# Fitting a minibinder to a pentapeptide repeat protein

A surface of loops and short strands poses a mixed chemical problem: greasy side chains lie beside charges and backbone groups, and a binder that displaces water from them must offer suitable partners in return. Here the target is a pentapeptide repeat-containing protein from Cyanophyceae, and the binder is a helical protein of 80 residues. All structures and binding outcomes below are computed, not measured.

Target sequence: MDAEELLEKYAEDERNFQKVKLNGVELKGADLSEIDLSYADLTGADLSEANLSKAKLISTSLSRASLTGANLSGVEINSTNLSLADLRDADLSGANLSSCNLSNANLDRANLTGANLSGANLTRAALSEAKITGANLYGANLTGADLTGADLSRSNLSAANFQDVNLQGAKLKAVNLNKFNLSGLNLDNVDISGADLGDTNLKKSSLQGANLERSSLQGANLIKANLRKANLKRADLTDARTYGAIIKETDLSGAIMPDGEIFNSDTSKKD

Starting binder: PTEEEIAEALARFKARARRLAETDEDMAEMLVLLDEAETYEQQYFVVYAMVMYMKGRDAEFEALGREALALLLEQIRAES

Computed backbone of the complex, before any changes:
Amino acid sequence: MDAEELLEKYAEDERNFQKVKLNGVELKGADLSEIDLSYADLTGADLSEANLSKAKLISTSLSRASLTGANLSGVEINSTNLSLADLRDADLSGANLSSCNLSNANLDRANLTGANLSGANLTRAALSEAKITGANLYGANLTGADLTGADLSRSNLSAANFQDVNLQGAKLKAVNLNKFNLSGLNLDNVDISGADLGDTNLKKSSLQGANLERSSLQGANLIKANLRKANLKRADLTDARTYGAIIKETDLSGAIMPDGEIFNSDTSKKD
Amino acid sequence: PTEEEIAEALARFKARARRLAETDEDMAEMLVLLDEAETYEQQYFVVYAMVMYMKGRDAEFEALGREALALLLEQIRAES
Repeated sequence: MDAEELLEKYAEDERNFQKVKLNGVELKGADLSEIDLSYADLTGADLSEANLSKAKLISTSLSRASLTGANLSGVEINSTNLSLADLRDADLSGANLSSCNLSNANLDRANLTGANLSGANLTRAALSEAKITGANLYGANLTGADLTGADLSRSNLSAANFQDVNLQGAKLKAVNLNKFNLSGLNLDNVDISGADLGDTNLKKSSLQGANLERSSLQGANLIKANLRKANLKRADLTDARTYGAIIKETDLSGAIMPDGEIFNSDTSKKD
Repeated sequence: PTEEEIAEALARFKARARRLAETDEDMAEMLVLLDEAETYEQQYFVVYAMVMYMKGRDAEFEALGREALALLLEQIRAES
């Protein structure tokens, strides 16, 4: 099936295109909303700027496809191969991406707000400045991913693998990172305010200029961490290990110190 | 406490720390961090980390550190 035949049938109100072979097809800017392409082969297809809103793409091959600027909002795309796909600036809000292969995909500036990424393979994915707010990343593999400036606030990160990620400038507000291993990572300028970092391994990590205001760092390993210019206002450092941590220009106002002492200089004027 | 009392307590603590730093590179690094501390809160943070690093290994160092911590805490609370 070629692009002309597909579009002709779609215009005649056909929506069922399961298992079709459309590898390398040219469908740039096509309106394919609510189409069912489940189990199809779209390897290397050009779907840039296409409207695929509410489509079904379950167990589809989109390896190396171009989906730049595509509307994939609300799409059912679980168990799909998106390896090496170009998804820059795509709208994937509310999409079901569970168990997808997104390895080496480019998701820079993509909108993943409220998306289901549970169990997804995001190894070495580019996610710079992506909106991942409220997404489900349970059990996702983010090994080697570039999350520079991404917004992961209020996402579910339980059981996710963060080995070798770049989180510089990311937003991680209200996330649970309890017992995570973040040692040696670059977390400069991250906004991780209000997060649970209890028992988290931050040994030798860089947190220069990070916002840790009101975060819990109870029992965290901060040995030789770089906290220069970090905001630790009202952070809870009870039982944290802090030997060798760099705290030049670090704001500790109202923090609970590792020994449990509170530096409350009346900054508890309830925000 | 006065700024002189705090400075004197820190000086005694630092003198002991400097002797330990001759054979302990991690102590030497922490002493630099203490010298760079700009606020009483930061000084408290570093002194406590140094005391915990040496816990059970040098009773005089712990005593000097606890003295400095007490004065620092009193001053921090007085400025609130």

Every swap is made in the binder, on the best design so far, and judged against that design. Residues numbered above 80 belong to the target.

## The target's loop and the binder's central helix

Does asparagine in place of Leu33 damage the interface? No, it likely benefits binding. Leucine, on the binder's second helix, packs against the target's Gly244 and Ile246, whereas asparagine hydrogen-bonds to the backbone of Ala245. This stretch of loop seems to suit a short polar partner better than a greasy cover. Asn33 is carried forward.

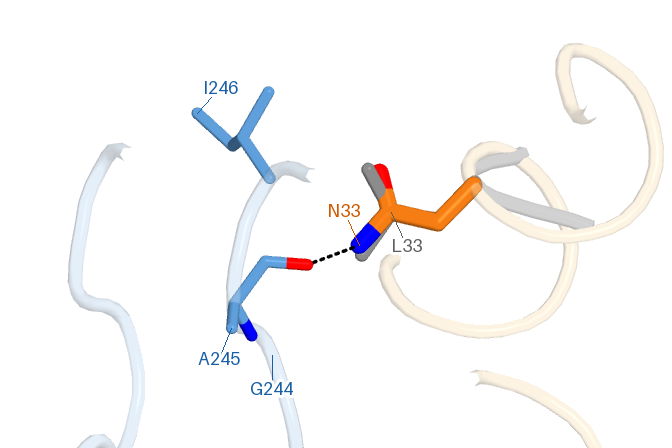
Asparagine in place of Leu33 beside Gly244, Ala245 and Ile246, with the old side chain gray, the new one orange and target residues blue. Only one of the repeated predictions is pictured each time, with dashes for its possible hydrogen bonds; only those that persist from model to model count as bonds in the text.

Does methionine in place of Phe45 leave affinity intact? No, predicted affinity drops sharply, and no reliable binding arrangement emerges. From the central third helix, phenylalanine nestles among the target's Thr242, Ala245, Ile247, Leu252 and Met257. Methionine is also hydrophobic, so the ring's breadth and rigidity probably matter. Phe45 stays.

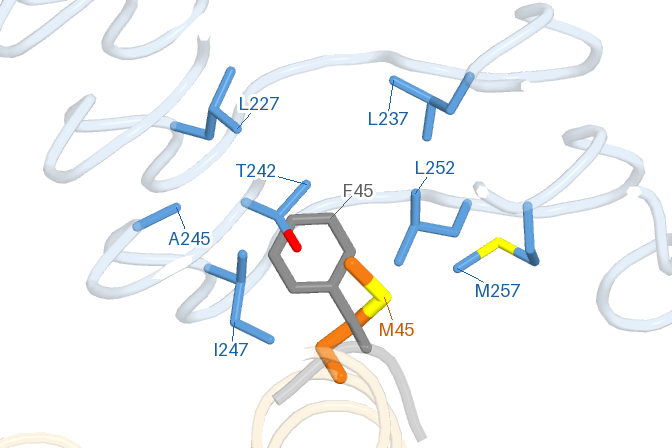
Methionine in place of Phe45, among Leu237, Thr242, Ala245, Ile247, Leu252 and Met257.

What is the effect, of histidine in place of Tyr48 together with proline in place of Ala59? Neutral, by prediction. Histidine rests on the target's Pro258 and Asp259 as tyrosine does, and position 59, in the fourth helix, makes no lasting contact either way. Neither swap is kept.

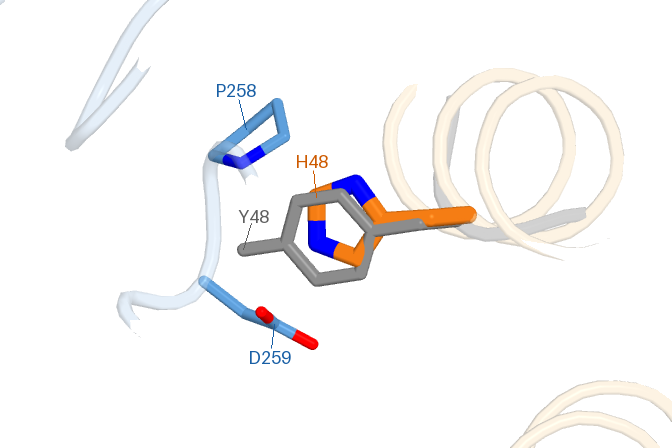
Histidine in place of Tyr48, beside Pro258 and Asp259.

Does alanine in place of Ser80 weaken or strengthen binding? Neither; predicted binding is steady. The binder's last residue grazes the target's Phe263 and Asn264 as serine, and only Phe263 as alanine, so the hydroxyl apparently contributes little. Serine stays.

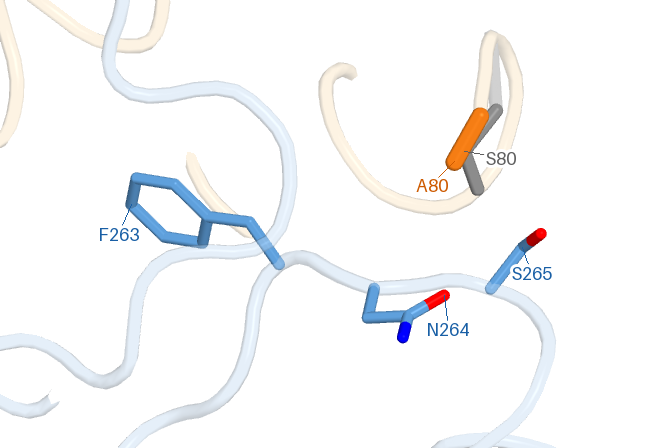
Alanine in place of Ser80, near Phe263, Asn264 and Ser265.

Does histidine in place of Tyr48, on its own, retain, exceed or fall short of the binding of the best design so far? It is predicted to retain it. The smaller ring again lies against the target's Pro258 and Asp259, suggesting that this contact does not need tyrosine's full length. The swap is not adopted.

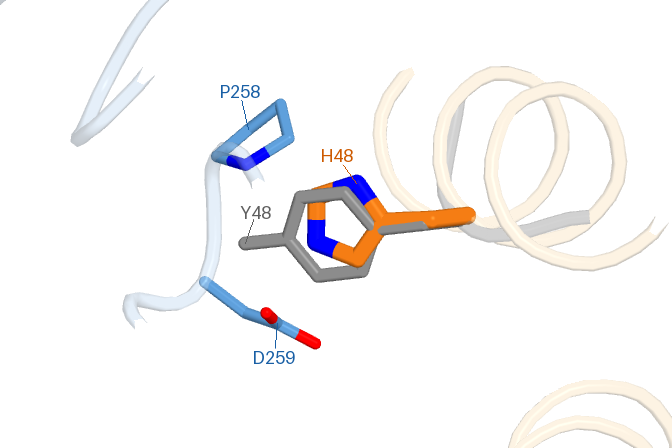
Histidine as the sole swap for Tyr48, next to Pro258 and Asp259.

## Around the target's Tyr243

Is the interface harmed by glutamine in place of Glu38, phenylalanine in place of Tyr48 and histidine in place of Tyr53? Yes, binding likely suffers. Position 38 loses a faint touch on the target's Lys248, Phe48 keeps Pro258 but trades Asp259 for Ile262, and His53 still meets Tyr243.

The binder also shifts. Its Tyr44 gives up packing and a hydrogen bond with Asp259, bonding to the backbone of Pro258 instead; its Glu41 moves from Phe263 to Ser253; and its Asp26 gains a hydrogen bond to Tyr243. The new contacts seem not to repay the lost ones, but no single swap can be blamed. The variant is dropped.

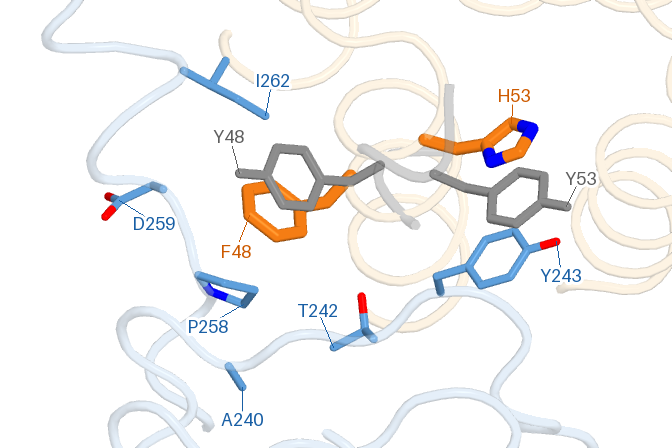
Phenylalanine in place of Tyr48 and histidine in place of Tyr53, with Thr242, Tyr243, Pro258, Asp259 and Ile262.

Is affinity preserved with glutamate in place of Asp26? Yes, it is expected to remain intact. The longer acid, on the second helix, keeps the salt bridge to the target's Lys224 but no longer packs on Tyr243. Charge may matter more than length here. Asp26 stays.

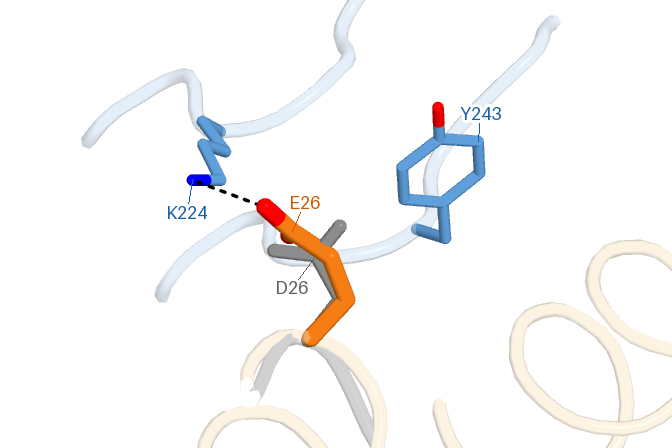
Glutamate in place of Asp26, near Lys224 and Tyr243.

How does threonine in place of Ala49 affect binding? Negatively, the prediction says. Both residues lie against the target's Thr242 and Tyr243, and threonine even adds a hydrogen bond to Thr242. The contacts alone do not explain the loss; a branched side chain may crowd this spot, and threonine suits a helix less well than alanine. Ala49 stays.

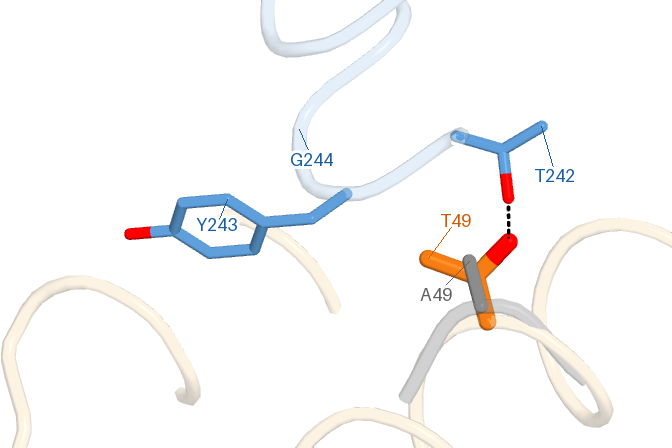
Threonine in place of Ala49, facing Thr242, Tyr243 and Gly244.

## The central helix and the Phe263 flank

Does tyrosine in place of Ile76 weaken or strengthen binding? It strengthens predicted binding. Both side chains reach from the fourth helix to the target's Phe263, and in the variant the binder's Glu41 also gains packing on Met257. A broad aromatic ring plausibly covers phenylalanine better than isoleucine can. Tyr76 is carried forward.

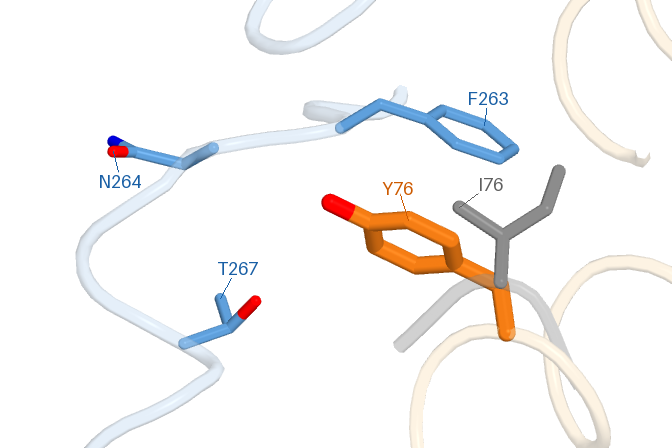
Tyrosine in place of Ile76, near Phe263, Asn264 and Thr267.

With glutamine in place of Phe45 and methionine in place of Ala49, does the variant match, exceed or fall short of the best design so far? It falls far short in predicted binding, and the binder cannot be placed with confidence. Glutamine removes the ring from a largely hydrophobic patch, which now includes the target's Leu237, while methionine adds bulk where alanine fits against Thr242 and Tyr243. Earlier swaps hurt at both positions, so either or both could be responsible. Neither is kept.

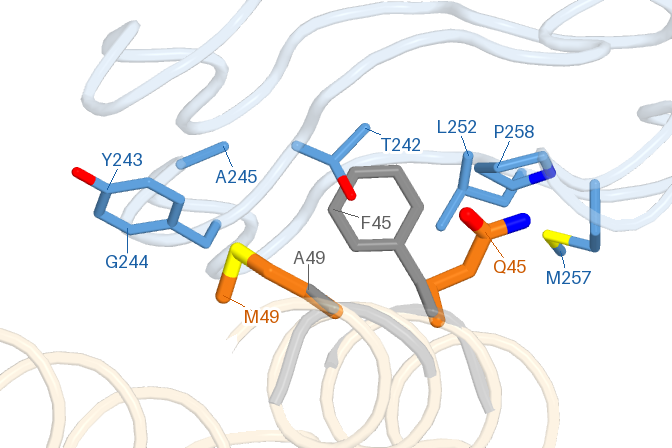
Glutamine in place of Phe45 and methionine in place of Ala49, laid onto the earlier design's pose near Thr242, Tyr243, Leu252 and Met257.

Would leucine in place of Tyr48, proline in place of Ala59 and histidine in place of Ser80 damage the interface? No, together they likely benefit binding. Leucine keeps the packing on the target's Pro258 and Asp259, Pro59 has no stable target contact, and position 80 exchanges a brush with Thr267 for one with Ser265. Leucine may suit the nonpolar proline ring, but such similar contacts cannot show which swap helps. All three are carried forward.

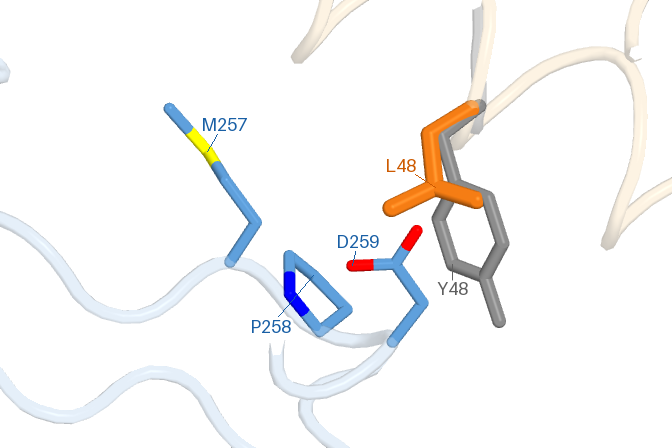
Leucine in place of Tyr48, beside Met257, Pro258 and Asp259.

Do methionine in place of Glu3 and valine in place of Leu73 leave affinity unchanged? No, predicted affinity actually increases. Position 3, in the first helix, makes no persistent contact before or after, and valine packs on the target's Glu261 and Phe263 just as leucine does. The contacts leave the gain unexplained, and neither swap is tested alone. Both are kept.

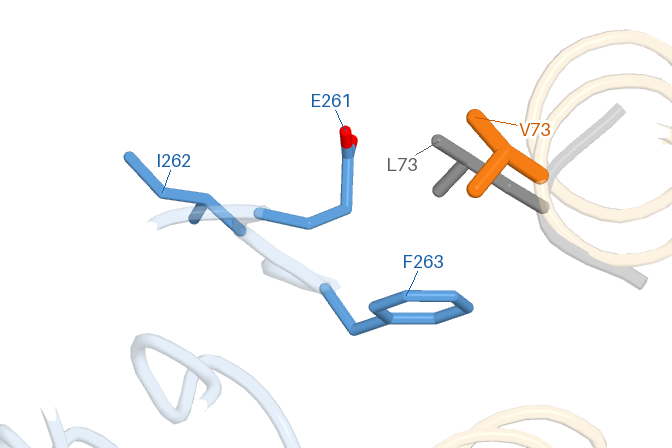
Valine in place of Leu73, near Glu261, Ile262 and Phe263.

## The borders of the interface

What is the effect on binding of glutamine in place of both Asp26 and Asn33? Negative, as modelled. Gln26 still touches the target's Tyr243 but, being uncharged, loses the salt bridge to Lys224. The longer Gln33 leaves the backbone of Ala245 for that of Ile247 and packs on Ile246. The lost charge, the relocated hydrogen bond or both may be at fault. Asp26 and Asn33 stay.

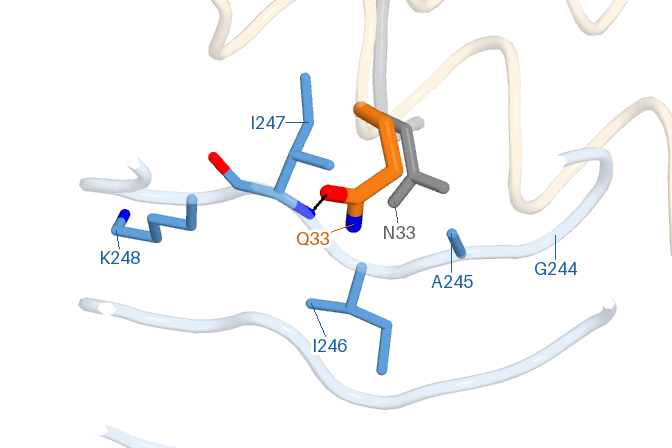
Glutamine in place of Asn33, alongside Ala245, Ile246 and Ile247.

Does isoleucine in place of Tyr76, restoring the original residue, weaken or strengthen binding? It greatly weakens predicted binding. In the best design so far, tyrosine packs on the target's Phe263 and Asn264 and hydrogen-bonds to the Asn264 backbone. Isoleucine keeps only Phe263, and the binder's Glu41 loses Met257. Both ring and hydroxyl therefore seem useful, and Tyr76 stays.

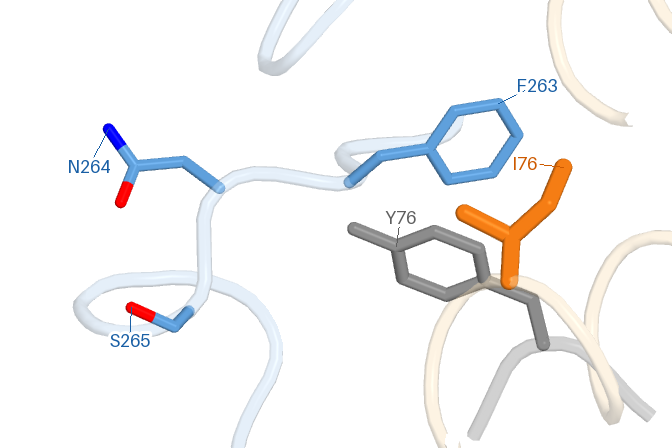
Isoleucine in place of Tyr76, near Phe263, Asn264 and Ser265.

Does a variant with alanine in place of Glu36 and phenylalanine in place of Gln42 retain, exceed or fall short of the binding of the best design so far? It is predicted to fall far short. Position 36 loses only a glancing contact with the target's Lys248. At the start of the central helix, Gln42 packs on Ile247 and hydrogen-bonds to the backbone of Thr250; phenylalanine touches Ile247, Thr250 and Leu252 but cannot make that bond.

Meanwhile the binder's Glu41 loses Leu252 and Met257, and its Phe45 loses Leu237. The new ring may be displacing its neighbors, though the two swaps are not separated. Neither is kept.

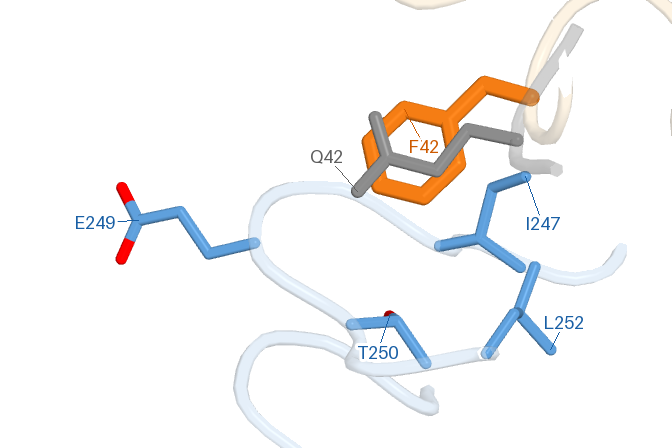
Phenylalanine in place of Gln42, among Ile247, Thr250 and Leu252.

## What this target wants from a binder

The best design overall carries Met3, Asn33, Leu48, Pro59, Val73, Tyr76 and His80. It is predicted to bind far better than the starting binder, through a confidently modelled interface.

Final binder: PTMEEIAEALARFKARARRLAETDEDMAEMLVNLDEAETYEQQYFVVLAMVMYMKGRDPEFEALGREALALLVEQYRAEH

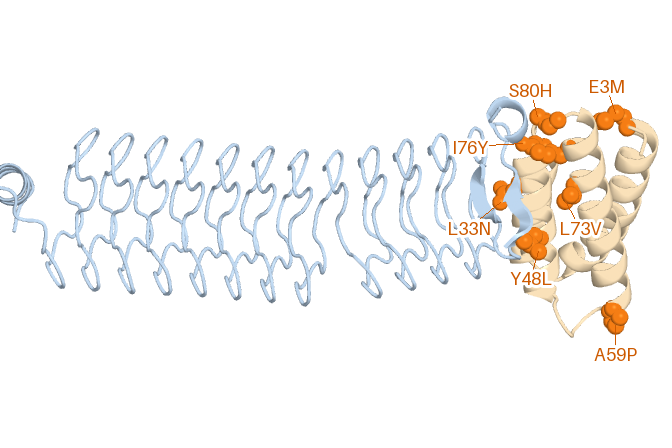
The whole final complex, with the target pale blue, the binder pale orange and side chains that differ from the start as orange spheres.

The predictions favor a central helix anchored by Phe45 in the target's hydrophobic patch around Ile247, Leu252 and Met257, with a small alanine at 49. Position 48 accepts tyrosine, histidine or leucine against Pro258. On the target's Phe263 flank, they favor tyrosine at 76, beside a compact hydrophobic residue at 73.

They also favor well-placed polar groups: Asn33 for the Ala245 backbone and, less cleanly isolated, Gln42 for the Thr250 backbone and an acid at 26 for Lys224. The binder's Tyr44 bonds to Asp259, Arg77 pairs with Glu261, and Met30, Glu41, Val46 and Tyr53 add packing, though none of these is tested alone.

The predictions argue against replacing the ring at 45 with a flexible chain, enlarging 49 or returning 76 to isoleucine. More tentatively, they discourage an aromatic ring at 42 and glutamines at 26 and 33 together.